Scientist: The target is an N-acetyltransferase domain-containing protein from Pseudomonadota: MSDVRLEPVPGSDPGLTLALSASGLPIEDLGEPGRSFFRAVSSDGGTIGYAGIETCGDAVLLRSMVILPEHRGKSFGRSLIKETLKAVKESSAVFLATTTAAPFFESLGFVAVERADAPSAVLATRQLSGICPASATIMKLSNPPT

The starting antibody Fv, with heavy (HC) and light (LC) chains each numbered sequentially, is: VH: DVQLQESGPSLVKPSQTLSLTCSVTGDSDSIGALSWIRKFPGNRLEYMGYVWFDGSAHYNPSLKSRISITRDTSKNQYYLDLNSVTTEDTATYYCANGIFSYWGQGTLVTVSA VL: DIVLTQSPATLSVTPGNSVSLSCRASQSIGRLLHWYQQKSHESPRLLIKYASKLMSGIPSRFRGRGRGTRFRLSINSVETEDFGMYFCQQLNEFPYTFGGGTKLEIK

The predicted pose of the binder on its target:
Amino acid sequence: MSDVRLEPVPGSDPGLTLALSASGLPIEDLGEPGRSFFRAVSSDGGTIGYAGIETCGDAVLLRSMVILPEHRGKSFGRSLIKETLKAVKESSAVFLATTTAAPFFESLGFVAVERADAPSAVLATRQLSGICPASATIMKLSNPPT
Amino acid sequence: DVQLQESGPSLVKPSQTLSLTCSVTGDSDSIGALSWIRKFPGNRLEYMGYVWFDGSAHYNPSLKSRISITRDTSKNQYYLDLNSVTTEDTATYYCANGIFSYWGQGTLVTVSA
Amino acid sequence: DIVLTQSPATLSVTPGNSVSLSCRASQSIGRLLHWYQQKSHESPRLLIKYASKLMSGIPSRFRGRGRGTRFRLSINSVETEDFGMYFCQQLNEFPYTFGGGTKLEIK
């Protein structure tokens, strides 16, 4: 198992901003309220990537997820999602938007939803109302009840 | 690409435990969740439950007291145990990936005295 | 549990004609519905995900549509290879239930 732990970082963290920028991911709204960001650290102490969550009423938007290039292809992506979900308040409504990774998230139990079927609070986020391209796939985690 | 294959006994006696294995070959790291589904005589399908890549499992409430789904990542194998079977558990059992794009070929299990 | 009702139970058709199969959900499921084909002695084959998205390798004569509680699978110009069982499945809430199926058979 690829062990990863999350360390809180501010939206202004230089490592976060650099990693997102280098991966072509949005950085325009990192300082706004309702967001939490994390540095992902491997068991040997190295930074492997970053993740974020944004509160949207009763839903959560997973965002700003990146694995640094030197750590890709080592199953860290699944570990990053798992650890990020632990930081989410127990909720049946977890969303994300992706342009290229829909098959990966589907393998984890996310399902694609149309914008019309997403909560208004999720659609009103800066990510989905302006920052992400209209072609992005909105996905929902289809978890069973606990 | 991924291939799934079910294995186990084809005949089980009532009150015993039905135990099946799903073996994964190919890109086994692409399996994020593994589901078990069964098809009864008469073509009715039942979703039984799944195990997530972290080992947590979720079960159809209709089977909750009798079912266990587990995995062994070192062997790329997933297991179904169904306790206290009756003739009503006679079915073809399938494993499938979390997006249901890959299914095993199925294994018929008959529960009979 | 969400109940999916498929109709008709059996549909007889001459190859070359077109058909439409129905799946109705007991509550709204958005577009979270998959369609499967299952031929004798084979595993289910995912044809369409999310009500209308055709899987790679599936012929374009298959088309899915619908949202909410009413869904249809259409097959334009049925071919002999299309005969078999068709199932719908909802992914809106666990357990991810299936419909009772429609048997498509040669007339």

Colleague: All structures and binding outcomes here are predictions from modelled complexes, not measurements.

Scientist: Would you keep the HC A33->V mutant or drop it?

Colleague: Keep it; predicted binding improves greatly. This CDR-H1 residue retains its backbone hydrogen bond with target S107, and valine also reaches target L108. That added hydrophobic contact probably explains the gain. The mutant becomes our template for further substitutions.

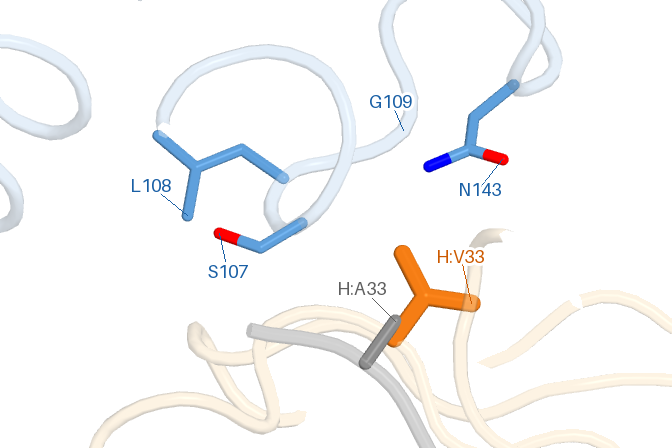
HC A33->V beside target S107, L108, G109 and N143, with the old side chain gray, the new one orange and target residues blue. These views use one predicted model apiece and draw its polar contacts as dashes; the text follows the consensus of the predictions, so the two can differ.

Scientist: Tell me plainly whether combining HC D54->Y, HC G98->T and LC K49->N helps or harms binding.

Colleague: It harms predicted binding severely. In the template, HC D54 rests against target K82, LC K49 forms a salt bridge with target E106, and HC G98 has no consistent partner. Removing complementary charges may matter, but the mutant cannot be placed reliably, and no single substitution can be blamed.

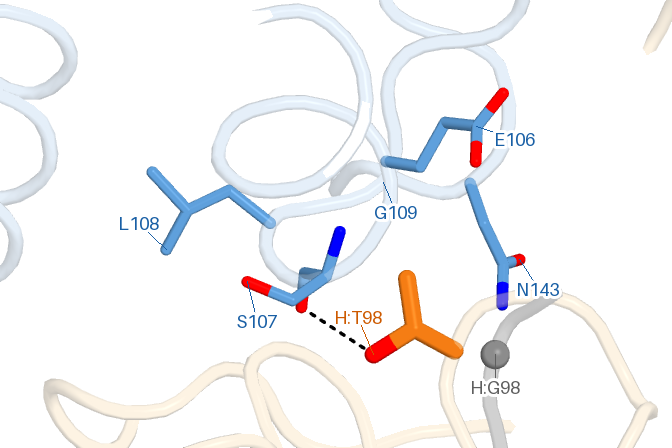
HC G98->T with target E106 through G109 and N143.

Scientist: I'd welcome your opinion on whether LC G30->K pushes affinity up or down.

Colleague: Neither direction, the predictions suggest, so the template stays. Glycine in CDR-L1 only grazes target D117. Lysine lies against it but also approaches the positive target K140, and some contacts elsewhere on the LC disappear. These effects may cancel.

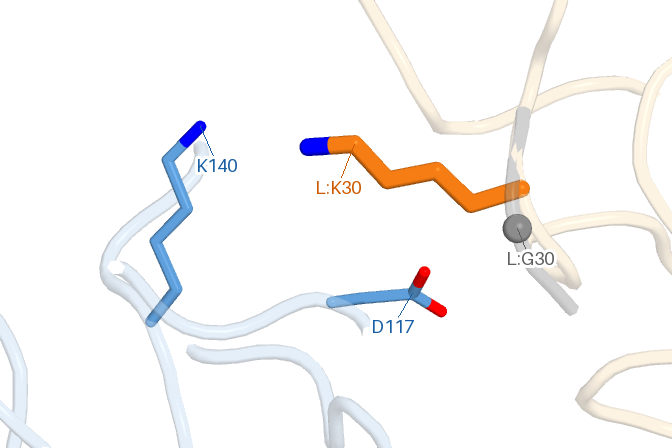
LC G30->K with target D117 and K140.

Scientist: If we swap in LC K49->Q, does the binder hold on any differently?

Colleague: Yes, its predicted hold is far weaker. The framework lysine pairs with target E106, whereas neutral glutamine finds no lasting contact. Some HC contacts rearrange too, but the missing salt bridge is the likeliest cause. We keep lysine.

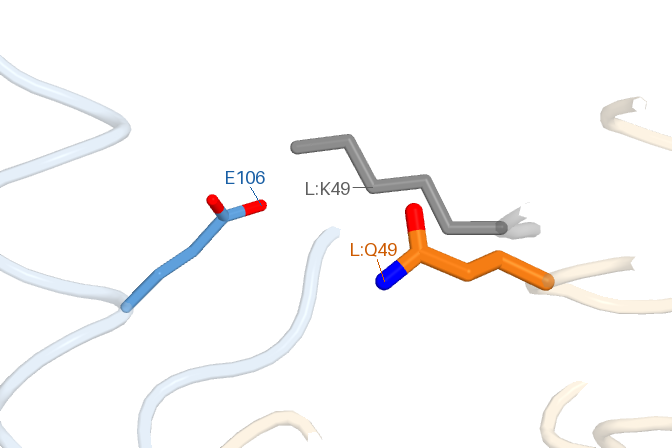
LC K49->Q with target E106.

Scientist: Do HC F53->Y, LC Y50->I and LC N92->I together favour binding or disfavour it?

Colleague: They strongly disfavour it in the prediction. HC F53 normally sits against target R78, K82 and L108, LC Y50 engages target E106, V111 and A112, and LC N92 skims target K140. Losing the tyrosine could be costly, but there is no trustworthy mutant complex to explain the result.

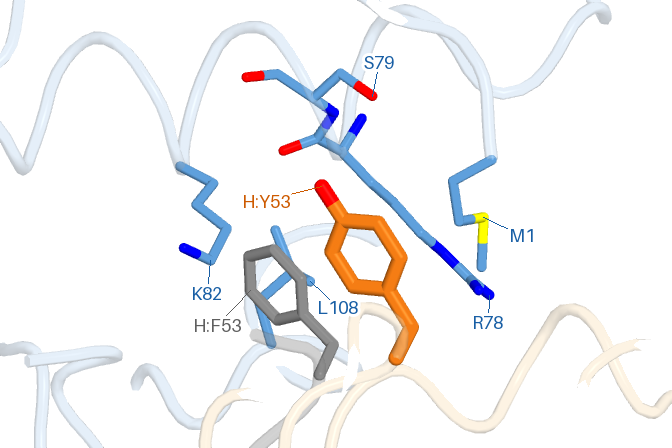
HC F53->Y among target R78, S79, K82 and L108.

Scientist: Does HC S30->I cost us anything in binding?

Colleague: No cost; predicted binding holds. Both residues merely brush target R78 and S107, so the extra hydrophobic bulk in CDR-H1 apparently finds little use. The template keeps serine.

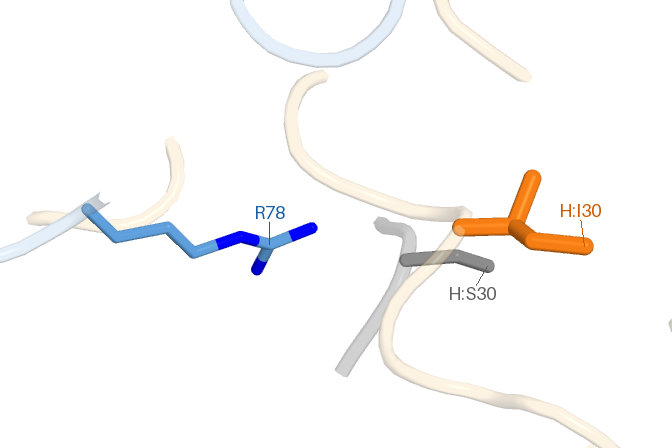
HC S30->I near target R78.

Scientist: Would you keep or drop a mutant with HC G32->Q, W52->F and I99->N?

Colleague: Drop it; predicted binding suffers badly. In the template, HC G32 shares a backbone hydrogen bond with target S107, HC W52 contacts target L85 and bonds to the L108 backbone, and HC I99 leans on target E106. Glutamine might crowd the backbone pairing, and phenylalanine lacks tryptophan's hydrogen bond donor. With the mutant's placement uncertain, these remain guesses.

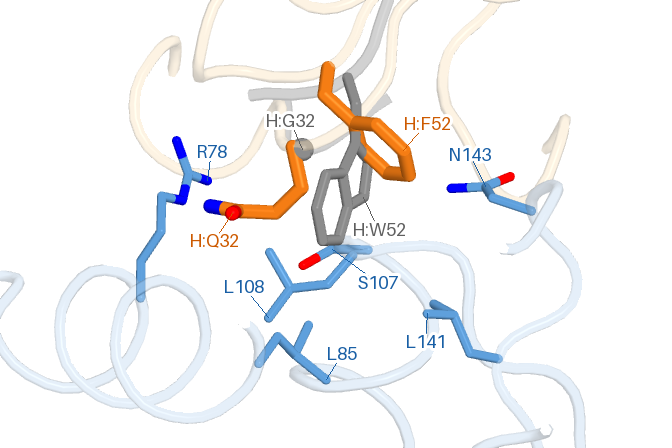
HC W52->F and G32->Q, overlaid on the template's pose, with target R78, L85, S107 and L108.

Scientist: Plainly, does HC H58->Y help or harm?

Colleague: Neither, really, as modelled, so we leave it out. Tyrosine in CDR-H2 settles against target P144, which histidine hardly reaches. Meanwhile HC Y50 gains a hydrogen bond to target N143 and LC Y96 loses one to its backbone. Extra packing on the proline seems insufficient.

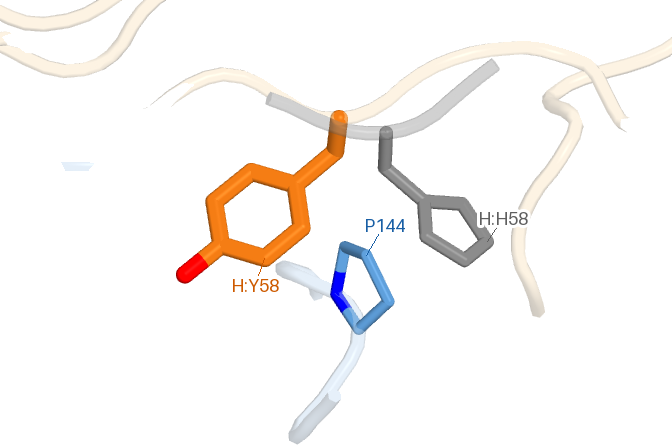
HC H58->Y beside target P144.

Scientist: In your opinion, does LC Y50->E move affinity up or down?

Colleague: Down, and sharply, in the prediction. This CDR-L2 tyrosine lies across target E106, V111 and A112, hydrogen bonding to E106 and the A112 backbone. Glutamate gives that up and puts a negative charge near E106, probably adding repulsion. LC hydrogen bonds to target S142 also go, and new HC contacts with target K82 apparently cannot compensate.

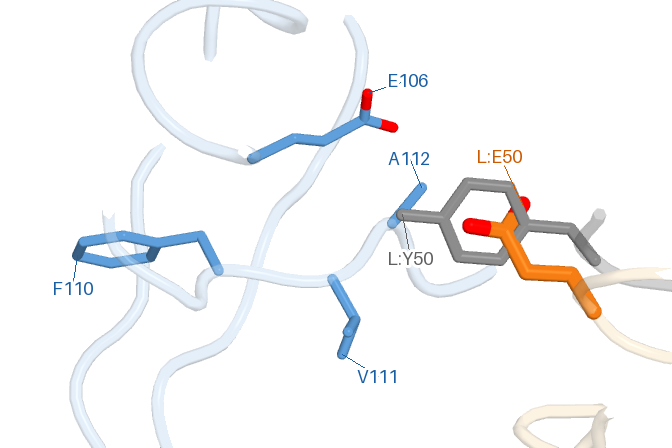
LC Y50->E with target E106, F110, V111 and A112.

Scientist: With LC Y50->W instead, does the binder hold on any differently from the template?

Colleague: Yes, it is expected to lose much of its hold. No dependable arrangement emerges, so contacts cannot tell us why. Tryptophan is aromatic too, but its larger shape and lack of a hydroxyl may fit this site poorly.

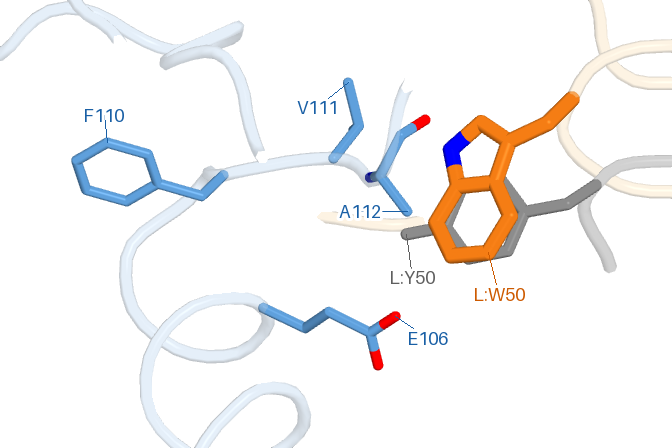
LC Y50->W with target E106, F110, V111 and A112.

Scientist: Does LC Y50->L favour binding or disfavour it?

Colleague: Disfavours it, though the predicted loss is less severe. Leucine only skirts target V111 and A112 and cannot make tyrosine's hydrogen bonds. Bonds elsewhere to target L108 and S142 disappear too. The site seems to need both the ring and its hydroxyl, so tyrosine stays.

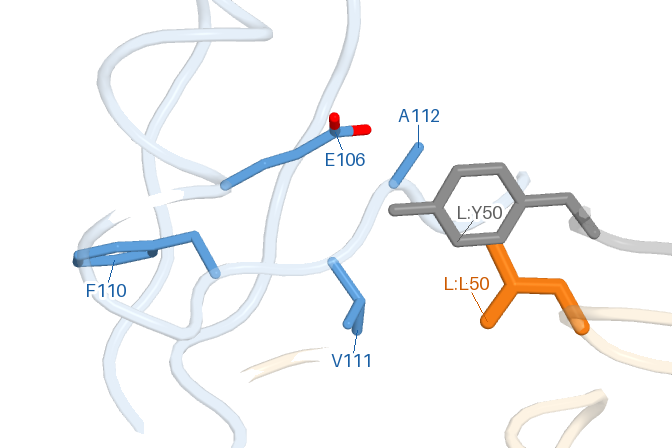
LC Y50->L with target E106, F110, V111 and A112.

Scientist: Do HC V33->Y, HC I99->Y and LC L32->I together cost us anything?

Colleague: No cost, but no clear predicted gain, so the template stands. HC Y33 extends its packing to target S107 and G109, HC Y99 adds S107, and HC D27 gains a salt bridge with target K74. However, LC I32 loses target V113, and LC Y96 loses a hydrogen bond to target S142. The gains and losses may balance.

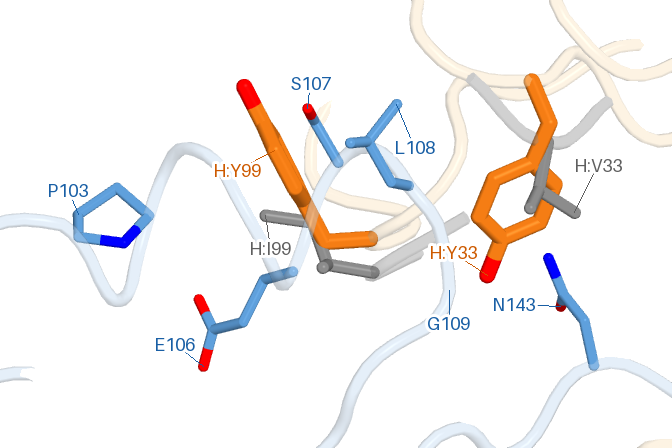
HC V33->Y and I99->Y with target P103, E106 through G109 and N143.

Scientist: Would you keep HC D29->S or drop it?

Colleague: Either way; predicted binding doesn't shift. This CDR-H1 position bonds to target R78 through its backbone, which serine can do as well. We carry on with aspartate.

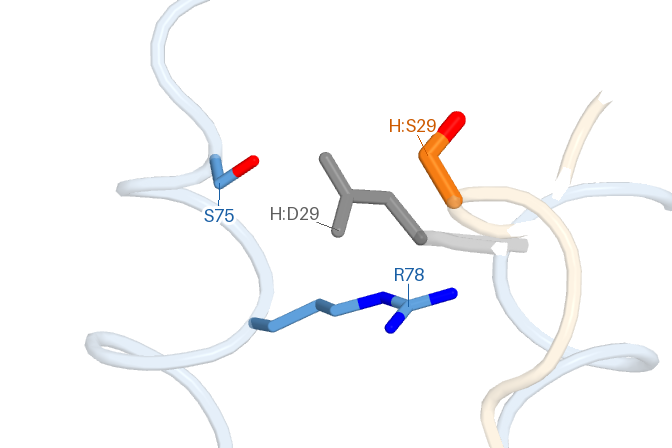
HC D29->S near target S75 and R78.

Scientist: Tell me plainly whether HC H58->N helps or harms.

Colleague: It helps predicted binding and joins the template. Where histidine only grazes target P144, asparagine hydrogen bonds to its backbone. Since tyrosine's packing brings no benefit, a well-placed donor seems more useful than bulk. Other shifts may contribute: HC D29 gains a hydrogen bond to target S75 and a salt bridge with R78, while HC W52 trades its bond to target L108 for packing against K82.

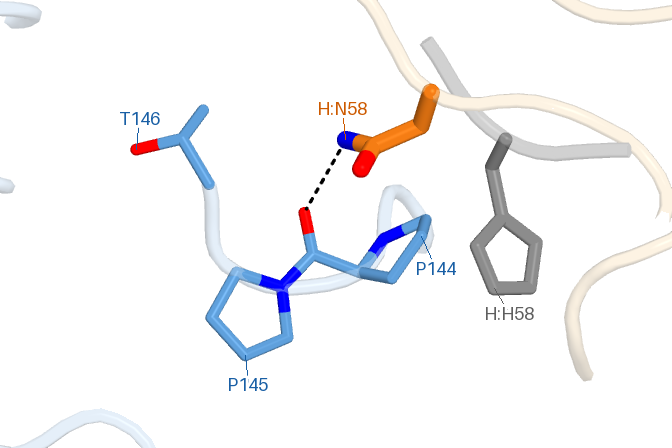
HC H58->N with target P144, P145 and T146.

Scientist: What's your view of HC S56->D, HC I99->A and LC G30->K together: affinity up or down?

Colleague: Up, by the prediction, and all three enter the template. In CDR-H2, HC D56 replaces serine's hydrogen bond to target K82 with a salt bridge. In CDR-H3, the smaller HC A99 still touches target E106. LC K30 again meets target D117 close to K140, while some contacts with target L108, V111 and K140 are lost. The salt bridge is a plausible driver, given that LC G30->K alone is neutral on the earlier template, but this mutant doesn't isolate it.

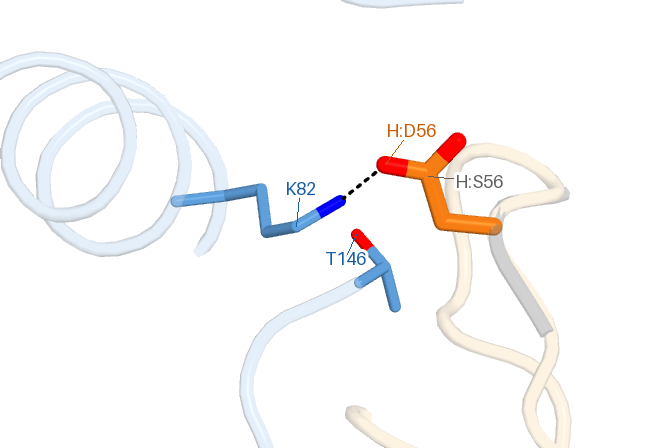
HC S56->D with target K82 and T146.

Scientist: If we swap in HC N58->E, does the binder hold on any differently?

Colleague: Not really; predicted binding is about the same, and asparagine stays. Glutamate loses the bond to the target P144 backbone and scarcely reaches N143. LC F94 also loses its packing on target P144, and LC Y96 its bonds to target S142. The contacts don't explain this tolerance, which cautions against crediting asparagine's hydrogen bond alone for the earlier gain.

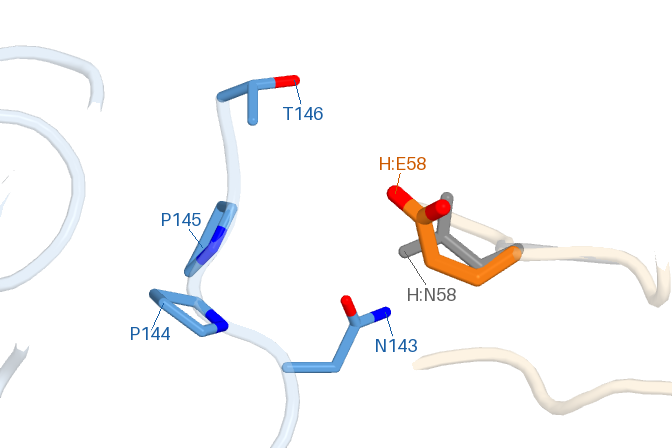
HC N58->E with target N143 through T146.

Scientist: Which design comes out best overall?

Colleague: The one carrying HC A33->V, S56->D, H58->N and I99->A with LC G30->K. Its interface is confidently modelled, and it is predicted to bind far better than the start: VH: DVQLQESGPSLVKPSQTLSLTCSVTGDSDSIGVLSWIRKFPGNRLEYMGYVWFDGDANYNPSLKSRISITRDTSKNQYYLDLNSVTTEDTATYYCANGAFSYWGQGTLVTVSA VL: DIVLTQSPATLSVTPGNSVSLSCRASQSIKRLLHWYQQKSHESPRLLIKYASKLMSGIPSRFRGRGRGTRFRLSINSVETEDFGMYFCQQLNEFPYTFGGGTKLEIK

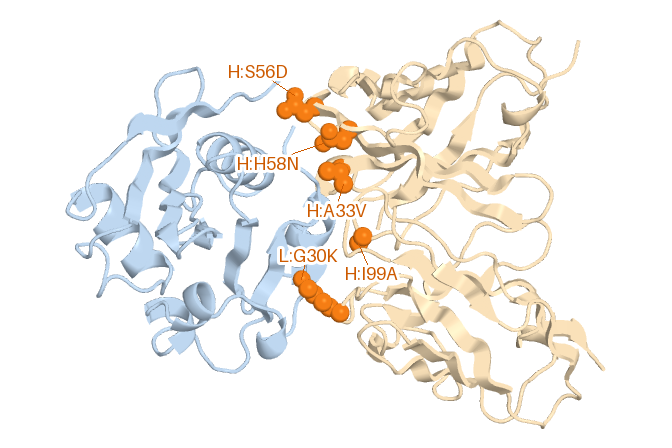
The whole final complex, with the target pale blue, the binder pale orange and side chains that differ from the start as orange spheres.

Scientist: So what does this target want from a binder?

Colleague: The predictions favour a positive charge at LC 49 and tyrosine at LC 50, both facing target E106. They also favour a hydrophobic side chain such as valine at HC 33, reaching target L108 beside the backbone pairing with S107. With less direct support, they favour aspartates at HC 54 and 56 around target K82, and the aromatics HC W52 and F53 against that same helix. At HC 58, asparagine or glutamate appears preferable to histidine or tyrosine.

Avoid neutralising LC K49 or replacing LC Y50, even with tryptophan. Extra bulk at HC 30, or tyrosines at HC 33 and 99 in the combination tried, brings no predicted benefit.